# Tuning an antibody against a Microvirus nonstructural protein

The target is a nonstructural protein from Microvirus, possibly just one domain of it.

Target sequence: MNIKVYAIRDICTGYMTPTFEINDAVAIRNFEHAVTSVDSVLRSHASDFDLFRIGQYDSDTGRMMPVEMPILLRSGKDVLLDA

The binder is an antibody Fv, numbered sequentially along its heavy and light chains.

Starting design: VH: DVQLQESGPSLVKPSQTLSLTCSVTGDSIRNNGWSWIRKFPGNRLEYMGYVESKELTEYNPSLKSRISITRDTSKNQYYLDLNSVTTEDTATYYCANYNGEYWGQGTLVTVSA VL: DIVLTQSPATLSVTPGNSVSLSCRASQSLIVALHWYQQKSHESPRLLIKFIKTRESGIPSRFSGSGSGTDFTLSINSVETEDFGMYFCQQSYDDPYTFGGGTKLEIK

A model of the two together, with the target as the first chain:
């Protein structure tokens, strides 16, 4: 079973601690919520943050399988423009 | 500006391997996931699969024993190999990045004796 | 595989009128539903990603809505350049799948 691995990139400080989600849809929804939530520091600087997929994790073998380069999934700037 | 161009044969005989190349300009293929999609007569689209790295490929299960998608980062190209083709593999084949932002023009491949 | 059912199969409209195209999924997609346009002799063109986000360069007359399993592409004031095929596509689970398409044609 392949679980996908994601990280939010802060333009100022780099990639934050990665997270594991079942698919891109869940990761994107959670990111969109984070950048629009009144309780989130990400909201006040949403244009500094982007969501990337960085690899997969095989839960049957315990192997991590990175992408070669992080793949942009959703821009915090675009989430703000949609809101 | 990213551009994609398919190349390969337009006619393939049954039981042979269909091999196509997608040439990418305007960005390194290392920076994206890359897919093959085909359109059958009758306007049915099929997502064949994608590649993101040597170990990260996803193939449509309907094709899993016949399909290979690979890439060559030094040439900035990626490839489709579809083994053991039949006339039912006649379609227009498109290369695209994984989420459909960029597409090639498509190439019609006919499988015929 | 996730099945996407598009209706109607064909939609005839006079330019200037508005239309809605339906896509129904066999399971919840959360946000992973996208819309493509394909005109004759052209490649598919991404219109709307993640239910409602217009791709860069897409006119504002195109909009997407819906949630869960029921999704809609709306075209306000259809223009002559809008005629062609429209496909929904899901990226919730592998393999990614397309709907059967809706043909938008001049009345």
């Amino acid at each position: 079973m392949n679980i996908k691995v994601y990280a939010i990139r802060d333009i100022c400080t780099g990639y934050m601690t990665p997270t594991f989600e079942i698919n891109d849809a869940v990761a994107i929804r959670n990111f969109e919520h984070a950048v629009t939530s009144v309780d989130s520091v990400l909201r006040s600087h949403a244009s500094d943050f982007d969501l990337f997929r960085i690899g997969q994790y095989d839960s049957d073998t315990g192997r991590m399988m990175p992408v070669e380069m992080p793949i942009l999934l959703r821009s915090g700037k675009d989430v703000l423009l949609d809101a | 500006d990213v551009q994609l161009q398919e190349s390969g044969p337009s006619l393939v005989k049954p039981s042979q391997t269909l091999s196509l190349t997608c040439s990418v300009t305007g960005d390194s293929i290392r920076n994206n996931g890359w897919s093959w999609i085909r359109k059958f007569p009758g306007n049915r689209l099929e997502y064949m699969g994608y590649v993101e790295s040597k170990e990260l490929t996803e193939y449509n299960p309907s094709l899993k024993s016949r399909i290979s998608i690979t890439r060559d980062t030094s040439k900035n190209q990626y490839y489709l190999d579809l083994n053991s083709v039949t006339t039912e593999d006649t379609a227009t084949y498109y290369c695209a990045n994984y989420n459909g932002e960029y597409w090639g023009q498509g190439t019609l491949v006919t499988v015929s004796a | 595989d996730i099945v996407l059912t598009q209706s109607p199969a064909t939609l005839s409209v006079t330019p200037g009128n508005s239309v809605s195209l339906s896509c129904r999924a066999s399971q919840s997609l959360i946000v992973a539903l996208h819309w493509y346009q394909q005109k004759s002799h052209e490649s598919p063109r991404l219109l709307i990603k993640f239910i409602k986000t217009r791709e860069s360069g897409i006119p504002s007359r195109f909009s997407g809505s819906g949630s869960g399993t029921d999704f809609t592409l709306s075209i306000n004031s259809v223009e002559t350049e809008d005629f062609g095929m429209y496909f929904c596509q899901q990226s919730y689970d592998d393999p990614y799948t397309f709907g059967g398409g809706t043909k938008l044609e001049i009345k």

The site includes a helix around target Ala25 and Ile28, strands bearing Arg53, Arg63 and Ile71 to Arg74, and a loop from Val67 to Pro70. All structures and binding outcomes here come from computation, not measurement. Each design is compared with the baseline, the best so far.

## Heavy N32G + heavy Y50S + light L29A

Problem: What happens when side chains shrink in CDR-H1, CDR-H2 and CDR-L1?

Solution: The modelled interaction gets weaker, and the baseline stands. Heavy Asn32, heavy Tyr50 and light Leu29 only graze target Ile71, Lys4 and Ala25, respectively, yet the variant has no reliable pose. Some may support loop shape.

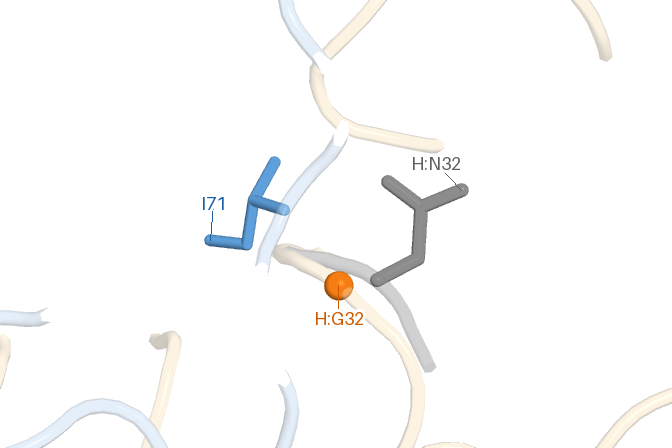
Heavy N32G near target Ile71, with the old side chain gray, the new orange and target residues blue. Throughout, dashed lines are the polar contacts of just the one model drawn; the text follows the consensus of the predictions, so the two can differ.

## Heavy R30L + light Y92H

Problem: How does the binder fare with leucine in CDR-H1 and histidine in CDR-L3?

Solution: The modelled interaction holds about steady, so neither mutation is kept. Heavy Leu30 still touches target Glu68 but cannot form arginine's salt bridge. Light His92 keeps target Ala25 but loses Asn23. A new salt bridge from light Lys49 to target Asp78 may compensate.

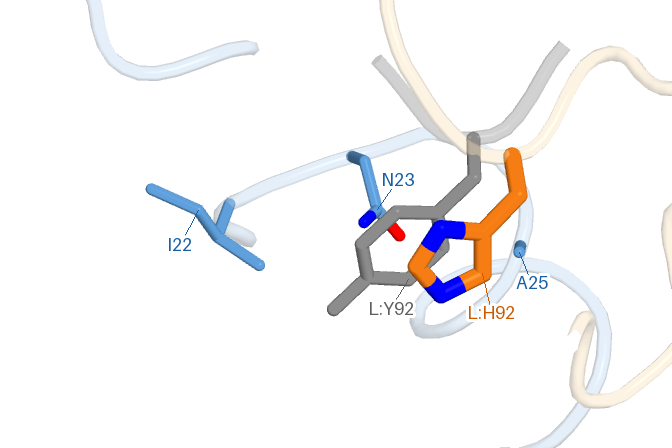
Light Y92H with target Ile22, Asn23 and Ala25.

## Heavy I29F + light R54L

Problem: What follows from phenylalanine in CDR-H1 and leucine in CDR-L2?

Solution: The modelled interaction gets stronger, and this becomes the baseline. Neither position steadily touches the target before or after, so contacts do not explain the gain.

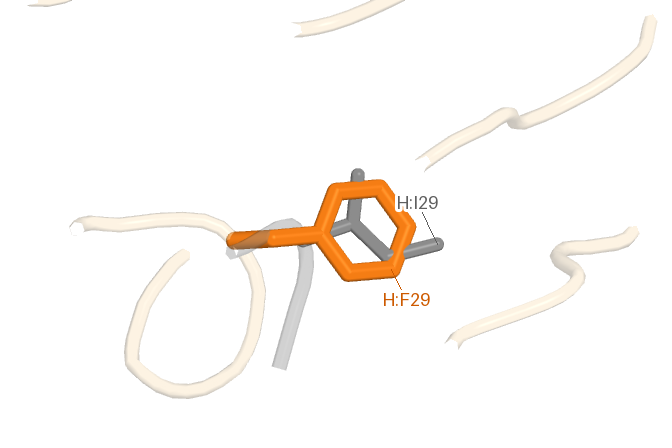
Heavy I29F, with no target residue close enough to draw.

## Heavy Y98A

Problem: What if this CDR-H3 tyrosine is cut back to alanine?

Solution: A weaker modelled interaction results, and tyrosine stays. Heavy Tyr98 rests against target Ile71 and Leu73 and hydrogen-bonds to the Leu72 backbone. Alanine makes no lasting contact, suggesting that this hydrophobic strand needs a longer side chain.

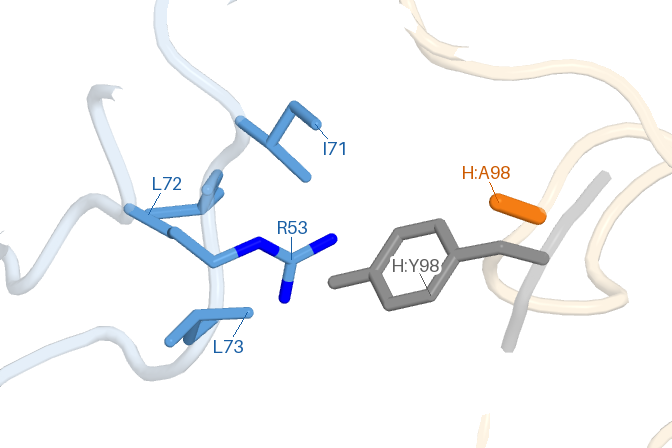
Heavy Y98A with target Arg53, Ile71, Leu72 and Leu73.

## Heavy R30E + heavy E52K

Problem: What does reversing charges in CDR-H1 and CDR-H2 do?

Solution: The modelled interaction gets far weaker, leaving the baseline in place. Heavy Arg30 pairs with target Glu68, and heavy Glu52 with target Arg53. The mutations would bring like charges together at both spots, which may explain why no dependable pose emerges.

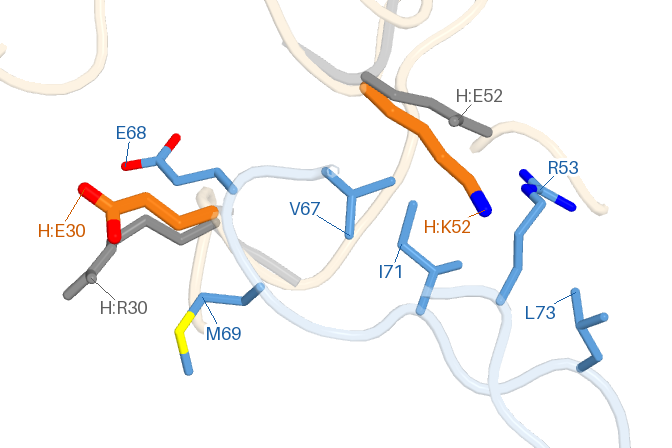
Heavy R30E + E52K laid onto the earlier pose, with target Arg53, Val67, Glu68, Met69 and Ile71.

## Heavy E52L

Problem: How does leucine compare with glutamate at this CDR-H2 position?

Solution: Leucine makes the modelled interaction stronger and joins the baseline. The salt bridge to target Arg53 goes, but heavy Leu52 nestles against Arg53, Val67 and Ile71, while heavy Leu56 gains contact with target Gly55. Burying a charge beside hydrophobic residues probably costs more than the bridge repays.

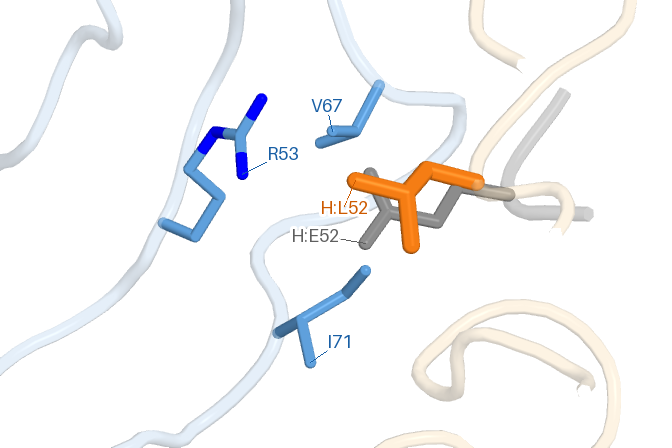
Heavy E52L with target Arg53, Val67 and Ile71.

## Heavy N31Y + heavy E55K

Problem: What comes of tyrosine in CDR-H1 and lysine in CDR-H2?

Solution: This pair weakens the modelled interaction and is dropped. Heavy Tyr31 loses asparagine's faint touch on target Met69, Pro70 and Ile71. Heavy Glu55 brushes target Met65, whereas Lys55 sits near the positive target Arg63. Repulsion is plausible, though neither mutation is tested alone.

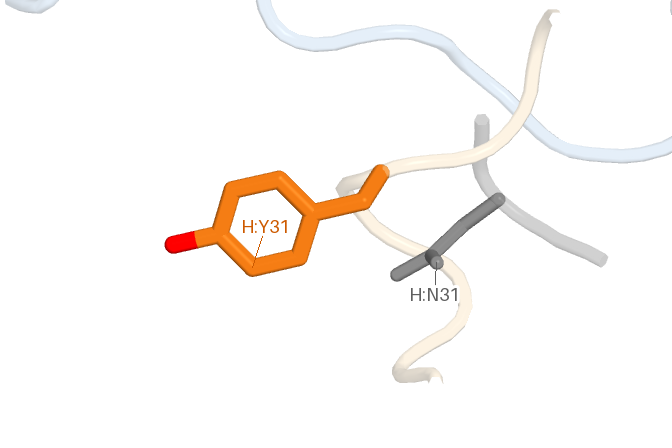
Heavy N31Y, with the old binder laid onto the new pose and no target residue close enough to draw.

## Light Y96K

Problem: What is the effect of a positive charge in CDR-L3?

Solution: Little changes in the modelled interaction, and the baseline remains. Light Tyr96 only skims target Lys4 and Asp24, and lysine finds no steady partner. Heavy Tyr98 gains a hydrogen bond to target Arg53 without evident benefit.

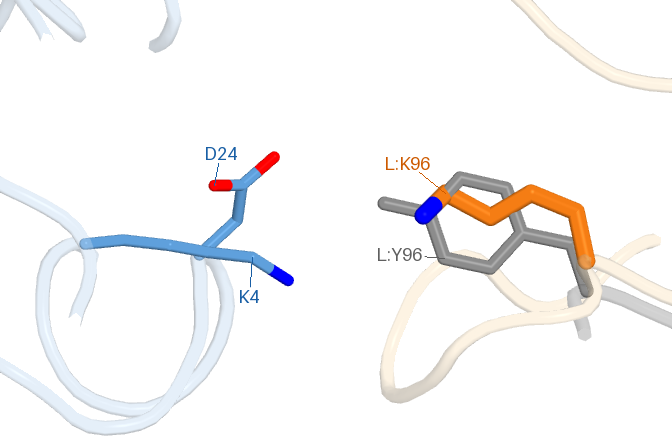
Light Y96K with target Lys4 and Asp24.

## Heavy E101D

Problem: What if this acidic CDR-H3 side chain is shortened?

Solution: The modelled interaction stays much the same, so the mutation is set aside. The charge is preserved, and neither residue holds a target contact.

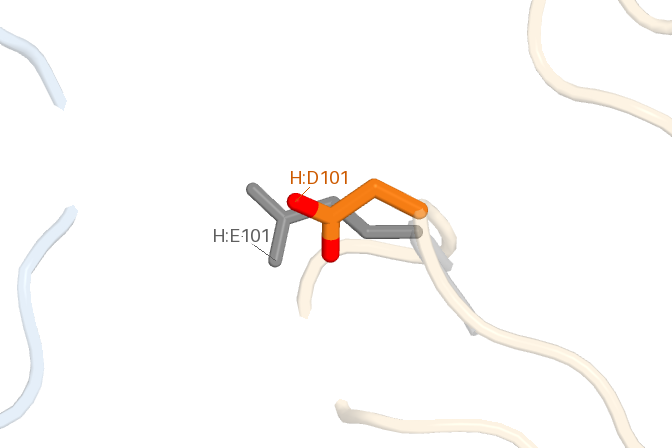
Heavy E101D, with no target residue close enough to draw.

## Heavy L56T + heavy Y98K + light Y96L

Problem: How do threonine in CDR-H2, lysine in CDR-H3 and leucine in CDR-L3 perform together?

Solution: They make the modelled interaction far weaker and are discarded. In the baseline, heavy Leu56 covers target Gly55, Gln56, Met65 and Val67, while heavy Tyr98 hydrogen-bonds to Asp24 and touches Leu73. Light Tyr96 is peripheral. The variant has no reliable pose, perhaps because polar replacements suit those hydrophobic surfaces poorly.

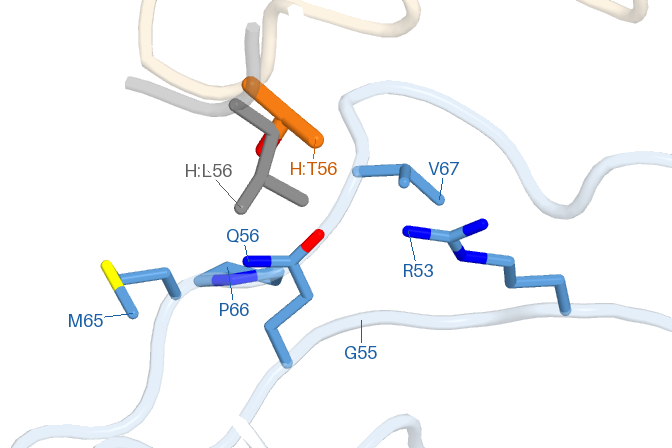
Heavy L56T with target Arg53, Gly55, Gln56, Met65 and Val67.

## Heavy L52I + light L29A + light K49D

Problem: What do isoleucine in CDR-H2, alanine in CDR-L1 and a framework charge reversal bring?

Solution: The modelled interaction becomes much weaker, and the baseline holds. No pose is trustworthy. Light Asp49 cannot replace lysine's salt bridge to target Asp78 and may repel it. Isoleucine's different branching beside target Val67 and Ile71, or trimming light Leu29 near target Ala25, could also contribute.

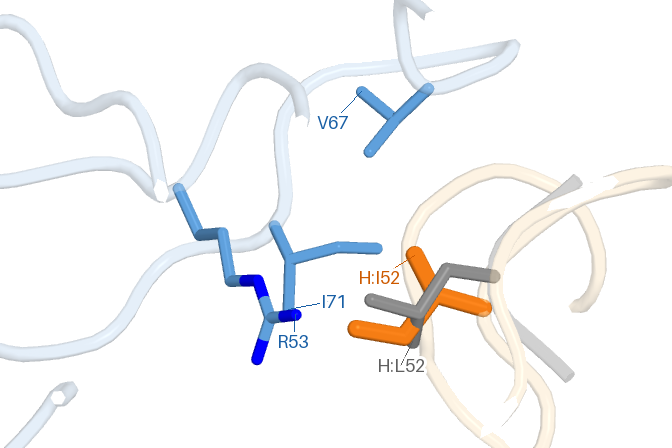
Heavy L52I with target Arg53, Val67 and Ile71.

## Heavy L52F + heavy Y98I + light V31P

Problem: What happens with phenylalanine in CDR-H2, isoleucine in CDR-H3 and proline in CDR-L1?

Solution: A far weaker modelled interaction follows, so none is kept. Heavy Phe52 retains leucine's partners, but neighbouring Ser53 loses its hydrogen bond to the target Pro66 backbone. Heavy Ile98 lacks tyrosine's contacts with target Asp24 and Leu73. Light Pro31 keeps target Ile28 and adds Ala25 and Glu32, so extra contacts alone are no guarantee.

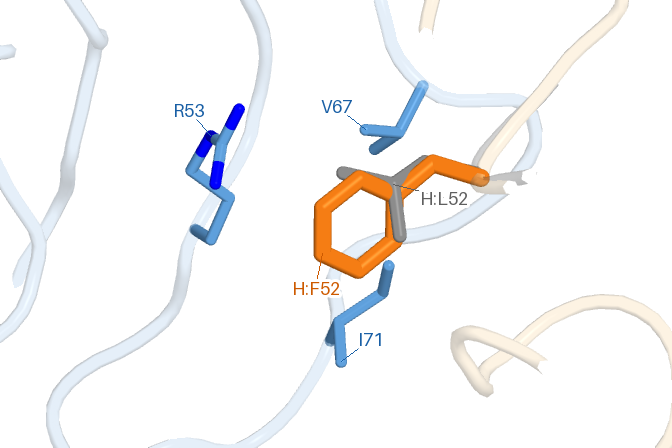
Heavy L52F with target Arg53, Val67 and Ile71.

## Heavy N31V + heavy E101D + light F50W

Problem: What do valine in CDR-H1, aspartate in CDR-H3 and tryptophan in CDR-L2 do together?

Solution: The modelled interaction grows stronger, and all three enter the baseline. Light Trp50 keeps phenylalanine's contacts with target Ile28 and Arg74 and adds a hydrogen bond to the Leu73 backbone, which its ring NH makes possible. Heavy Val31 and Asp101 have no steady contacts, but heavy Leu52 gains a backbone hydrogen bond with target Glu68. Tryptophan is a likely contributor, though its effect is not isolated.

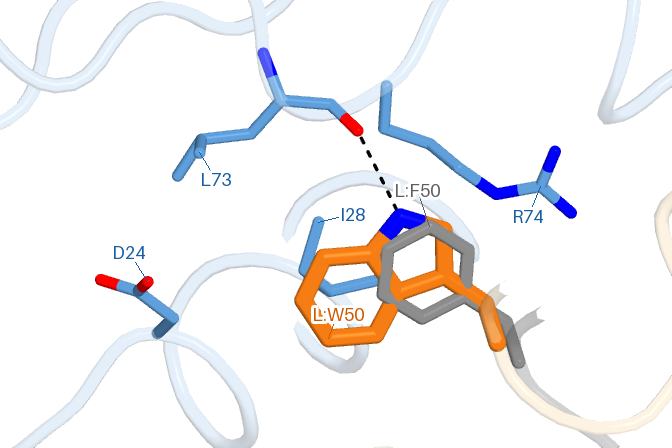
Light F50W with target Asp24, Ile28, Leu73 and Arg74.

## Heavy Y50F + light I30R

Problem: What results from removing a CDR-H2 hydroxyl and adding a CDR-L1 arginine?

Solution: The modelled interaction gets far weaker, and the baseline stays. Light Ile30 lies against target Ala25 and Arg29, whereas arginine merely grazes Ala25 and Val26, possibly repelled by Arg29. Heavy Phe50 also loses tyrosine's slight contact with target Arg53.

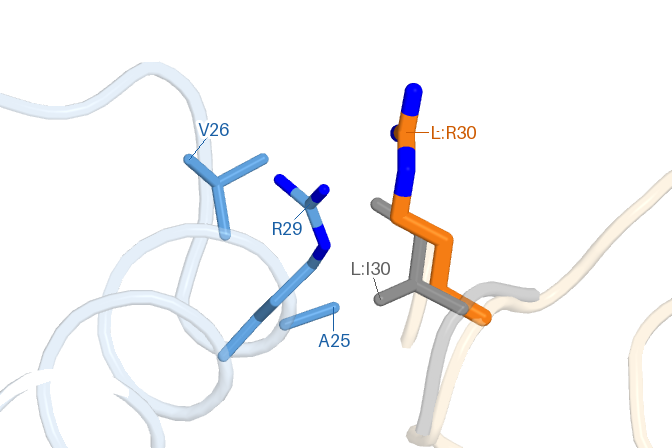
Light I30R with target Ala25, Val26 and Arg29.

## Heavy N32S + heavy Y98L

Problem: How do serine in CDR-H1 and leucine in CDR-H3 fare?

Solution: The modelled interaction is roughly unchanged, and neither is adopted. Heavy Ser32 loses asparagine's hydrogen bond to the target Met69 backbone. Heavy Leu98 gives up hydrogen bonds to target Asp24 and Arg53 but still touches Ile71. Since alanine and isoleucine lose steady contact here, that packing may matter more than the bonds.

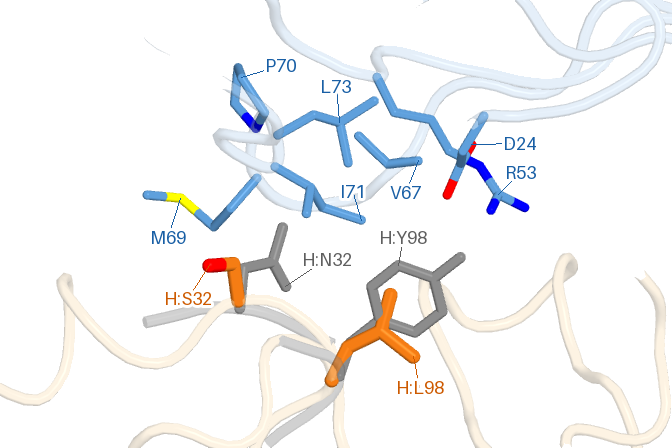
Heavy N32S + Y98L with target Asp24, Arg53, Met69, Pro70 and Ile71.

## What this target wants

The best design carries heavy I29F + N31V + E52L + E101D and light F50W + R54L. Its modelled interaction is far stronger than the start's, with a confidently predicted interface.

Final design: VH: DVQLQESGPSLVKPSQTLSLTCSVTGDSFRVNGWSWIRKFPGNRLEYMGYVLSKELTEYNPSLKSRISITRDTSKNQYYLDLNSVTTEDTATYYCANYNGDYWGQGTLVTVSA VL: DIVLTQSPATLSVTPGNSVSLSCRASQSLIVALHWYQQKSHESPRLLIKWIKTLESGIPSRFSGSGSGTDFTLSINSVETEDFGMYFCQQSYDDPYTFGGGTKLEIK

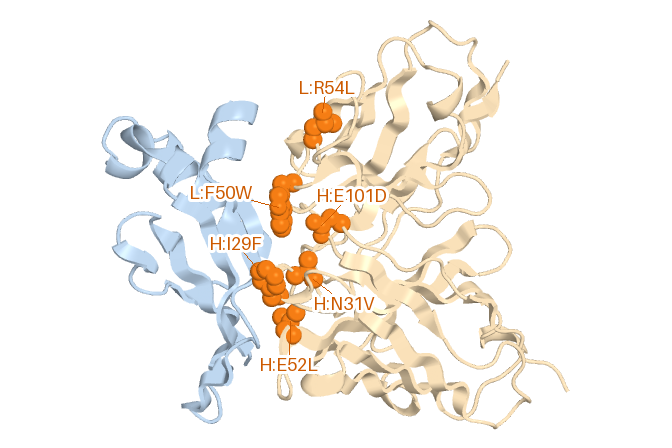
The final complex, with the target pale blue, the binder pale orange and mutated side chains as orange spheres.

The predictions favor hydrophobic cover for target Met65, Val67 and Ile71: leucine at heavy 52 and 56, and tyrosine or perhaps leucine at heavy 98. Against the target helix, the best design uses light Ile30 and Val31, plus light Trp50, which also hydrogen-bonds to the neighbouring strand. Around these, heavy Glu55, heavy Arg71 and light Asp94 pair with target Arg63, Glu68 and Lys4, respectively.

The predictions disfavor alanine at heavy 98 and, less certainly because the mutations come in groups, polar residues at heavy 56 and like charges facing target Arg29, Arg53, Arg63, Glu68 or Asp78.